The starting design was an 86-residue minibinder against an Arc-like DNA binding domain-containing protein from Bacillaceae. Nothing was measured experimentally: all structures and binding effects here are computational predictions.

Target sequence: MSASWEKRFSFRLTDGDEELGRMLDNVPKNKRSEMIRNMLKFAYRTMTEEQRTKKELAELKQEIQGLRESYTLRHEELLRELRKGIQTTSGSGSSHSKEVNQDSVSEDALRDSANAFLKMPS

Starting binder sequence: SVPMEIAAEVEEAARRLRQAPNPRAGLQRALGVVLALQYRWLVDQGDRPPTPVTKRIDRLFNAMFDAPDAAEGIRLLDDLTAALRQ

Folding the sequences together gives this model.
Amino acid sequence: MSASWEKRFSFRLTDGDEELGRMLDNVPKNKRSEMIRNMLKFAYRTMTEEQRTKKELAELKQEIQGLRESYTLRHEELLRELRKGIQTTSGSGSSHSKEVNQDSVSEDALRDSANAFLKMPS
Amino acid sequence: SVPMEIAAEVEEAARRLRQAPNPRAGLQRALGVVLALQYRWLVDQGDRPPTPVTKRIDRLFNAMFDAPDAAEGIRLLDDLTAALRQ
């Protein structure tokens, strides 16, 4: 299909662009537009992919934070239920008094472990 | 020879893309390899008329730019490798 659409841009190389100037000078004049066009397309794609990656990482961080919050709530609920079950079981004898003491220490240790896990830097 | 060197680099680009843990990033890197190959080829050819290799490299870049996924990129790279080795 013959396309008549054409758009022209111009630009100038300045101080600090000597290497780019030599690079383009090495390309034959009749091939420079082709080369420059592909270079610009590549740069455009690189920029859009970086923006997309940043967005995906931000969304993932939000999801991880939600999971951590959910885990904390379920961990606290589990500890509460475990305490209820241990108290019900421990009402039957003196050996259960010793277990009650161990259960209190265990609950503190579990809480400390969960807190340490949730405070880990990302 | 330059055509054999290009074929080897195109083949390696396809191999790396197959192994890429992130297919989109892999496709972008493969585009960069093809762009560099285009530059080297154009400099090597100078003022001589375009050859089939000249046209194929440009078509490869643009087809890969428009490719929907890495699988299409791999197919395009493999097609060029086969053409260069005939």

The binder met the target through its second and third helices. In the middle of helix 2, Leu31 and Leu35 rested against target Phe42, and Leu35 also reached target Met35, Asn38 and Met39. At one end, binder Arg24 paired with target Glu49 and Glu56, while binder Gln28 hydrogen-bonded to target Thr46 and the Phe42 backbone. At the other, binder Gln38, Tyr39, Leu42 and Val43 covered a patch that included target Met23, Asn26, Val27, Lys31 and Met35. On helix 3, binder Asp58, Phe61, Asn62 and Phe65 ran along the target from Glu34 to Arg45.

Each variant was compared with the reference, the best design so far, which was initially this one.

## Variant 1: position 61

Our model estimated that changing phenylalanine 61 to histidine diminished binding. The phenylalanine had lain against target Asn38 and Phe42, whereas the smaller, more polar ring reached only Asn38. Binder Gln38 and Leu42 also lost contact with target Met35, so looser packing was the likely cost.

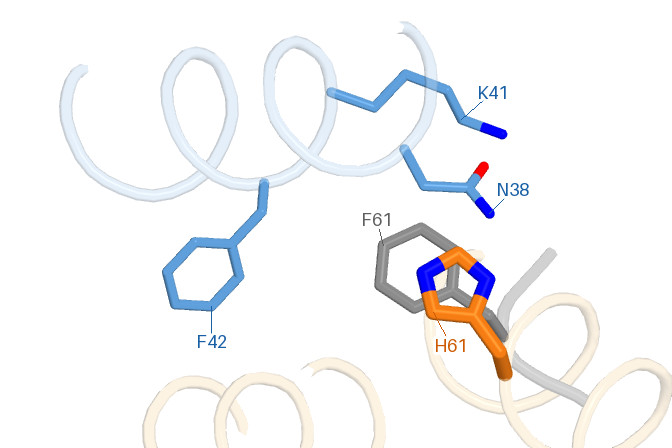
Phenylalanine 61 to histidine, with the old side chain in gray, the new one in orange, and target Asn38, Lys41 and Phe42 in blue. In every panel, a dashed line is a polar contact in that particular model; the text counts only contacts that most of the models share.

## Variant 2: position 39

Modeling suggested that, upon changing tyrosine 39 to tryptophan, the binder lost affinity for the target. Tyrosine had packed against target Met23, Val27 and Met35 while hydrogen-bonding to Asn26 and the Met23 backbone. Tryptophan kept only the packing against the two methionines. Its larger ring apparently could not replace a side chain that served both the nonpolar and the polar parts of this site.

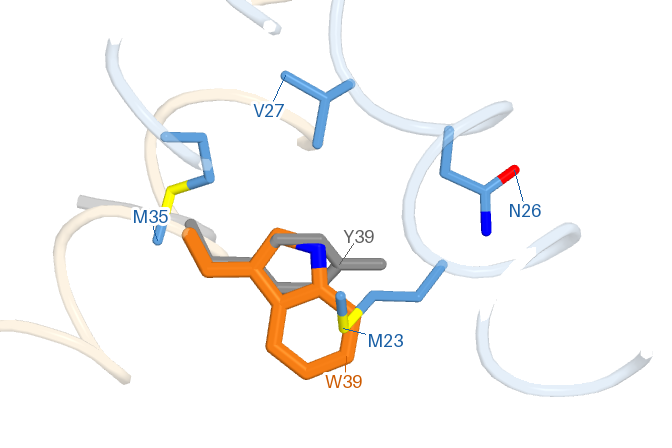
Tyrosine 39 to tryptophan, beside target Met23, Asn26, Val27 and Met35.

## Variant 3: positions 31, 35 and 42

According to the prediction, the variant combining leucine 31 to glutamate, leucine 35 to alanine and leucine 42 to tyrosine bound worse than the reference. Binder Glu31 stayed against target Phe42 and added a salt bridge to Arg45, and binder Tyr42 gained contacts with target Val27 and Glu34. Alanine, however, was too short to keep any of the leucine's contacts with target Met35, Asn38, Met39 and Phe42. Emptying this hydrophobic center may have outweighed the gains, although that substitution was not tested alone.

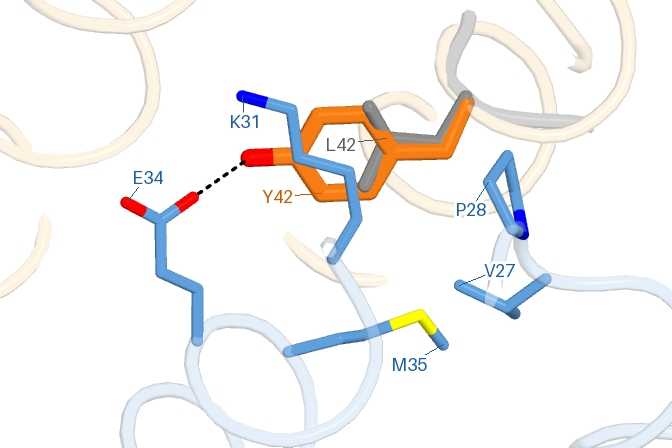
Leucine 42 to tyrosine, with target Val27, Pro28, Lys31, Glu34 and Met35.

## Variant 4: positions 28, 35 and 39

Our model estimated that glutamine 28 to leucine, leucine 35 to phenylalanine and tyrosine 39 to histidine together greatly diminished binding. The binder could not be placed reliably, leaving the new contacts unknown. Leucine cannot make the glutamine's side-chain hydrogen bonds, phenylalanine might crowd the center, and histidine is shorter than tyrosine. Any of these could have contributed.

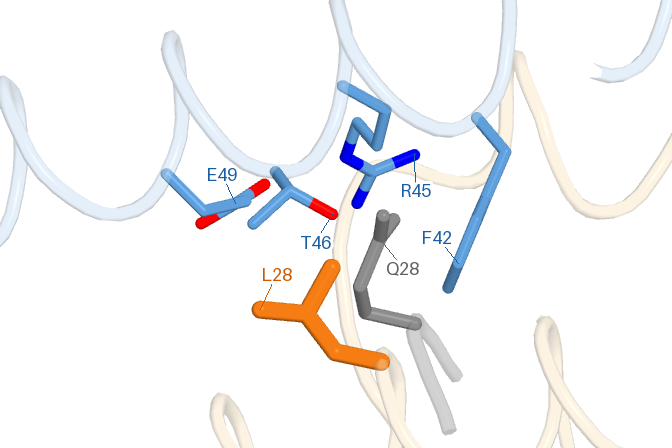
Glutamine 28 to leucine, near target Phe42, Arg45, Thr46 and Glu49.

## Variant 5: position 61

Modeling suggested that, upon changing phenylalanine 61 to asparagine, the binder lost much of its affinity. No dependable bound arrangement emerged. Taken with the milder loss for histidine, this suggested that the position beside target Phe42 fared worse as its side chain became smaller and more polar.

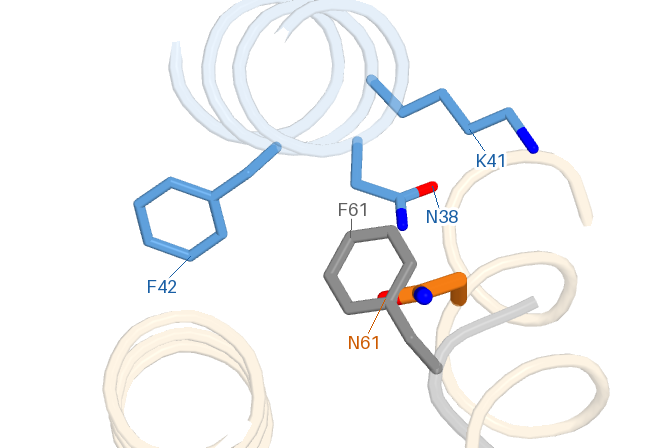
Phenylalanine 61 to asparagine, with target Asn38, Lys41 and Phe42.

## Variant 6: position 38

According to the prediction, the glutamine 38 to leucine variant bound worse than the reference. The glutamine had hydrogen-bonded to target Glu34 and Asn38 and leaned on Met35, while leucine only grazed target Asn38. Despite the nearby methionine, this site seemed to suit a polar group. The starting design remained the reference.

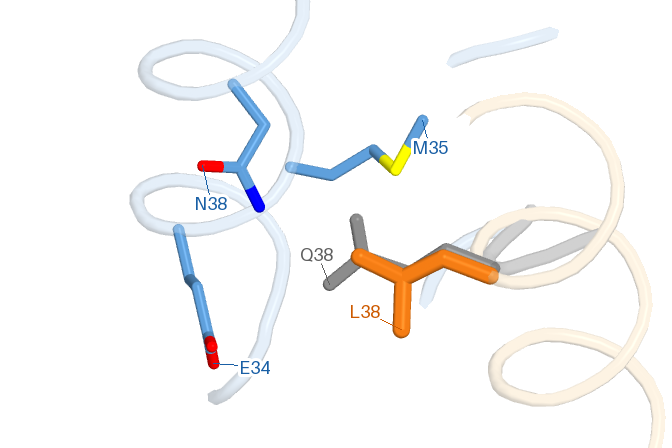
Glutamine 38 to leucine, beside target Glu34, Met35 and Asn38.

## Variant 7: positions 38, 41 and 50

Our model estimated that glutamine 38 to asparagine, tryptophan 41 to tyrosine and proline 50 to glutamate together boosted binding. The loop proline had hardly reached target Lys31, but glutamate formed a salt bridge with it, and binder Asp58 now did too. Binder Asn38 kept contact with target Met35 without the glutamine's hydrogen bonds, and position 41 had no stable target contact before or after.

Charge pairing around target Lys31 was a plausible source of the gain, though this variant could not separate the effects. All three substitutions were carried forward in the new reference.

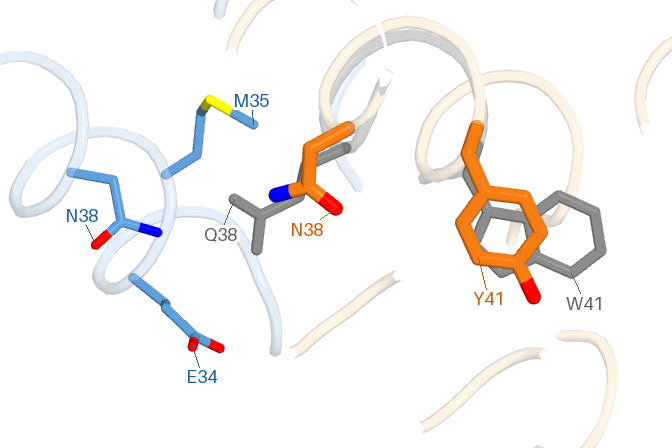
Glutamine 38 to asparagine and tryptophan 41 to tyrosine, with target Glu34, Met35 and Asn38.

## Variant 8: positions 24, 38 and 39

Modeling suggested that, upon changing arginine 24 to lysine, asparagine 38 to leucine and tyrosine 39 to leucine, the binder suffered a large loss of affinity. The complex was too uncertain to read contacts from. Lysine preserved the positive charge, but the leucines removed an amide and the tyrosine's ring and hydroxyl. The loss was consistent with earlier results at binder positions 38 and 39, without being attributable to either.

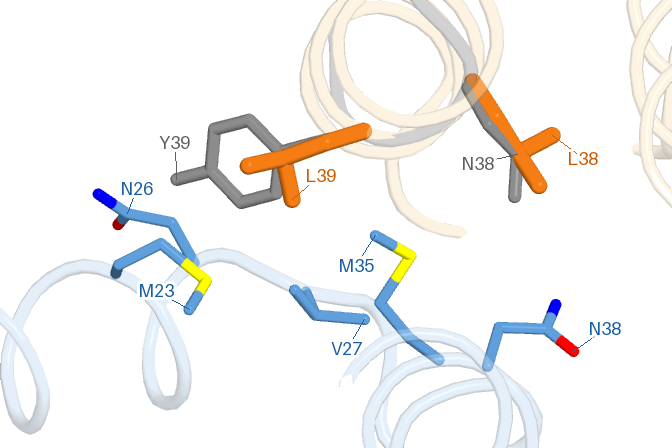
Tyrosine 39 to leucine and asparagine 38 to leucine, near target Met23, Asn26, Val27, Met35 and Asn38.

## Variant 9: positions 24, 61 and 65

According to the prediction, the variant with arginine 24 to isoleucine, phenylalanine 61 to tryptophan and phenylalanine 65 to methionine bound worse than the reference. Isoleucine touched target Glu49 but could not replace the salt bridges to Glu49 and Glu56. Tryptophan, like histidine before it, lost target Phe42, while methionine preserved the contacts with target Lys41 and Arg45. The first two substitutions were therefore the likelier causes.

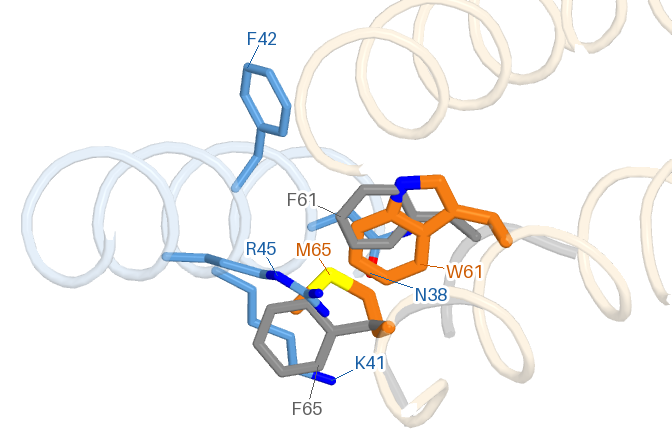
Phenylalanine 65 to methionine and phenylalanine 61 to tryptophan, with target Asn38, Lys41, Phe42 and Arg45.

## Variant 10: position 24

Our model estimated that changing arginine 24 to glutamine diminished binding. The neutral side chain only brushed target Arg52, and the salt bridges to target Glu49 and Glu56 disappeared. The binder's arginine had sat close to the like charge of target Arg52, but attraction to the glutamates appeared to more than repay that cost.

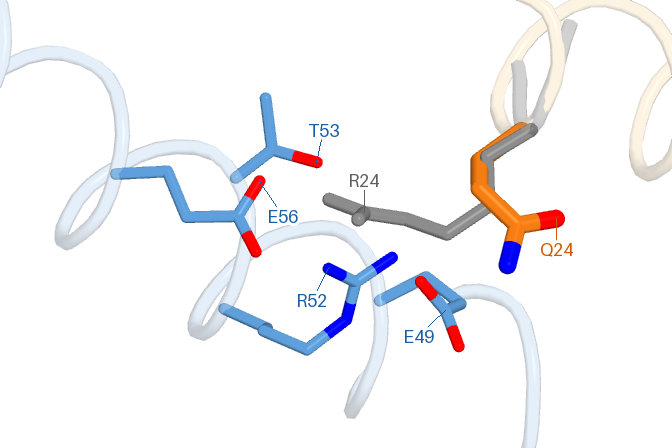
Arginine 24 to glutamine, near target Glu49, Arg52, Thr53 and Glu56.

## Variant 11: positions 39, 42 and 50

Modeling suggested that, upon changing tyrosine 39 to phenylalanine, leucine 42 to glutamine and glutamate 50 to tryptophan, the binder lost a great deal of affinity. Phenylalanine kept the ring packing and extended it to target Met39 but, lacking a hydroxyl, lost the hydrogen bonds to target Met23 and Asn26. Glutamine added a hydrogen bond to target Lys31, while tryptophan traded the salt bridge with that lysine for packing. The lost polar interactions probably mattered, though their shares were unresolved.

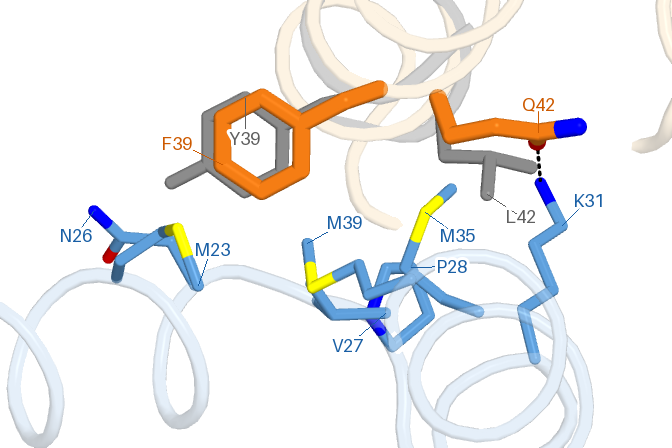
Tyrosine 39 to phenylalanine and leucine 42 to glutamine, with target residues including Met23, Asn26, Lys31 and Met39.

## Variant 12: position 3

According to the prediction, the proline 3 to arginine variant bound better than the reference. Neither residue made lasting contact with the target from this position in helix 1. Elsewhere, binder Leu31, Leu35 and Leu42 gained packing against target Arg45, Met35 and Val27, respectively, while binder Gln28, Asn38 and Phe61 lost some. These mixed shifts did not clearly explain the gain. Arg3 was kept, and this variant became the reference.

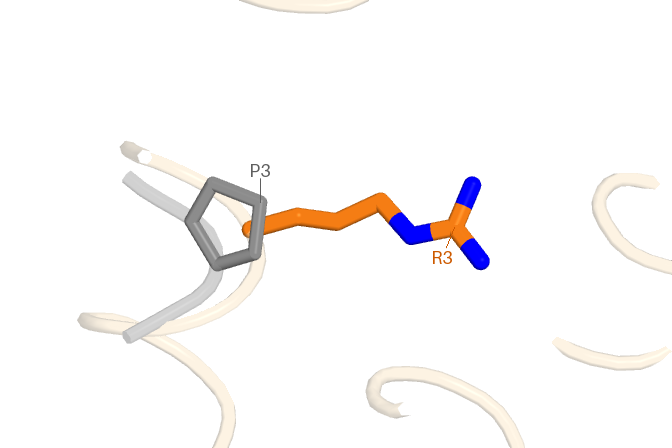
Proline 3 to arginine, with no target residue near enough to be drawn.

## Variant 13: position 42

Our model estimated that changing leucine 42 to tyrosine left binding essentially unchanged. Tyrosine retained the packing against target Val27, Lys31 and Met35 and added a hydrogen bond to Glu34. Binder Asp58 now lay near the like charge of that glutamate, which may have offset the new bond. The reference kept its leucine.

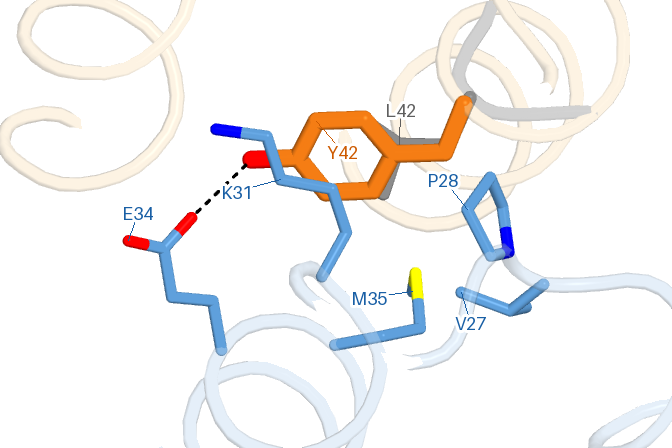
Leucine 42 to tyrosine, beside target Val27, Pro28, Lys31, Glu34 and Met35.

## Variant 14: position 38

Modeling suggested that, upon returning asparagine 38 to glutamine, the binder lost affinity. In this reference, the asparagine hydrogen-bonded to target Asn38. Glutamine kept that bond and also reached target Glu34 and Met35. However, binder Asp58 lost its salt bridge to target Lys31, binder Glu50 lay near the like charge of target Glu34, and binder Leu31 and Leu42 lost some packing. The shorter amide seemed to fit the surrounding interface better, and it was retained.

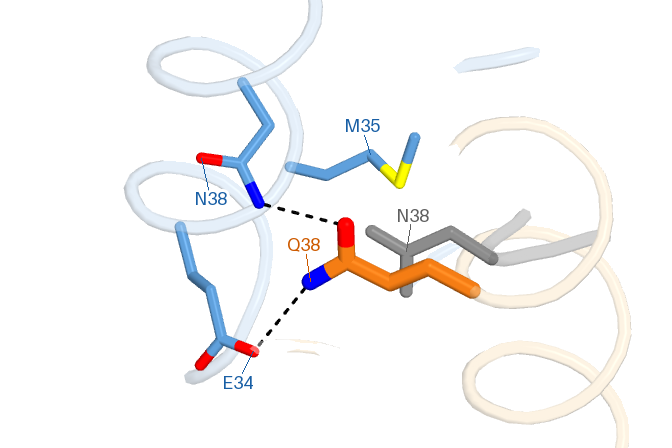
Asparagine 38 to glutamine, with target Glu34, Met35 and Asn38.

## Variant 15: position 28

According to the prediction, the glutamine 28 to tyrosine variant bound far worse than the reference. Glutamine had lain along target Arg45 and hydrogen-bonded to Thr46. Tyrosine did neither and rested on target Glu49 instead, perhaps because its rigid ring could not fit where the flexible amide had.

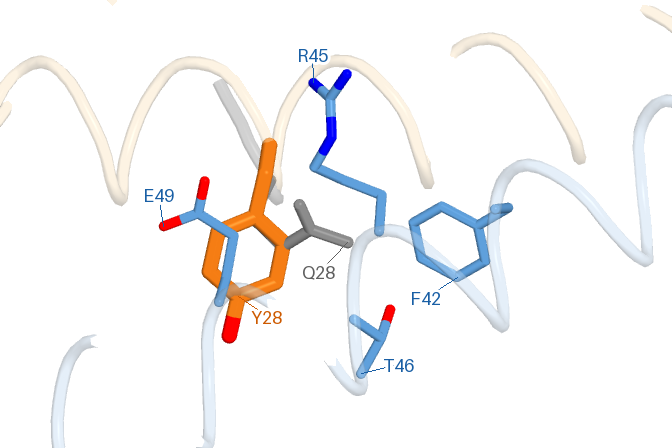
Glutamine 28 to tyrosine, near target Phe42, Arg45, Thr46 and Glu49.

## Variant 16: positions 27, 50 and 62

Our model estimated that leucine 27 to glutamate, glutamate 50 to tyrosine and asparagine 62 to arginine together diminished binding. Binder Glu27 turned a glancing contact with target Arg45 into a salt bridge. Binder Arg62 exchanged a hydrogen bond to target Asn38 for a salt bridge to Glu34, but came close to the positive target Arg37. Binder Tyr50 merely leaned on target Lys31, which lost both its acidic partners. The new charge pairs apparently did not make up for what was disturbed.

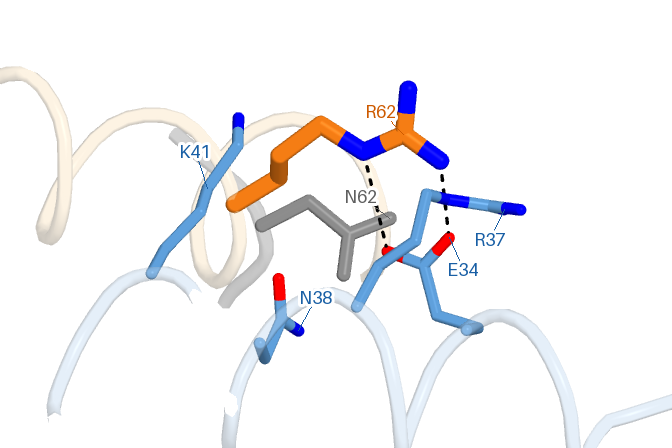
Asparagine 62 to arginine, with target Glu34, Arg37, Asn38 and Lys41.

## The resulting design

The best design was variant 12, which carried proline 3 to arginine, glutamine 38 to asparagine, tryptophan 41 to tyrosine and proline 50 to glutamate. It was predicted to bind far better than the starting design, with a confidently modeled interface.

Final binder sequence: SVRMEIAAEVEEAARRLRQAPNPRAGLQRALGVVLALNYRYLVDQGDRPETPVTKRIDRLFNAMFDAPDAAEGIRLLDDLTAALRQ

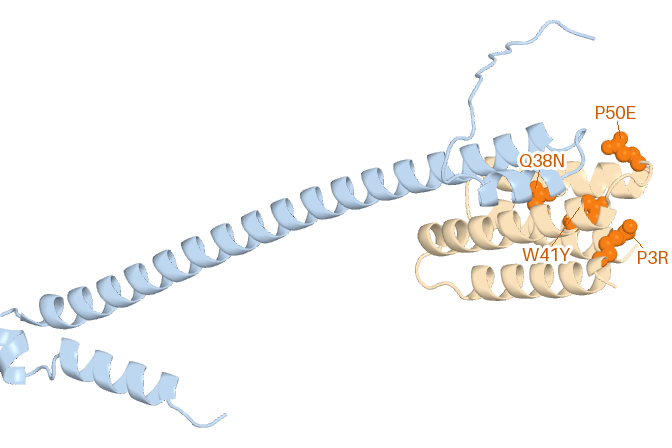
The whole final complex, with the target in pale blue, the binder in pale orange and the side chains that differ from the start as orange spheres.

## What the target wants

The predictions favored a hydrophobic center flanked by specific polar contacts. Binder Leu31 and Leu35 supplied the center around target Phe42, joined by binder Phe65. Phenylalanine was also preferred at binder position 61, although it was not among the final design's steady contacts. At binder position 42, leucine and tyrosine served about equally.

Around that center, the predictions favored a binder with arginine at 24 for target Glu49 and Glu56, glutamine at 28 for target Thr46, a short amide at 38 for target Asn38, and tyrosine at 39 to both pack and hydrogen-bond near target Met23 and Asn26. The better designs also paired binder Glu50 and Asp58 with target Lys31, though neither was tested alone. Binder Arg3 helped for reasons the contacts left unclear.

The predictions disfavored removing the binder's charge at 24, placing a bulky ring at 28, and using leucine at 38, tryptophan at 39 or smaller polar residues at 61. Combinations that shrank or enlarged binder Leu35, or put an aromatic residue at 50, also fared worse. An added hydrogen bond or salt bridge was no assurance of better predicted binding when existing contacts were lost along with it.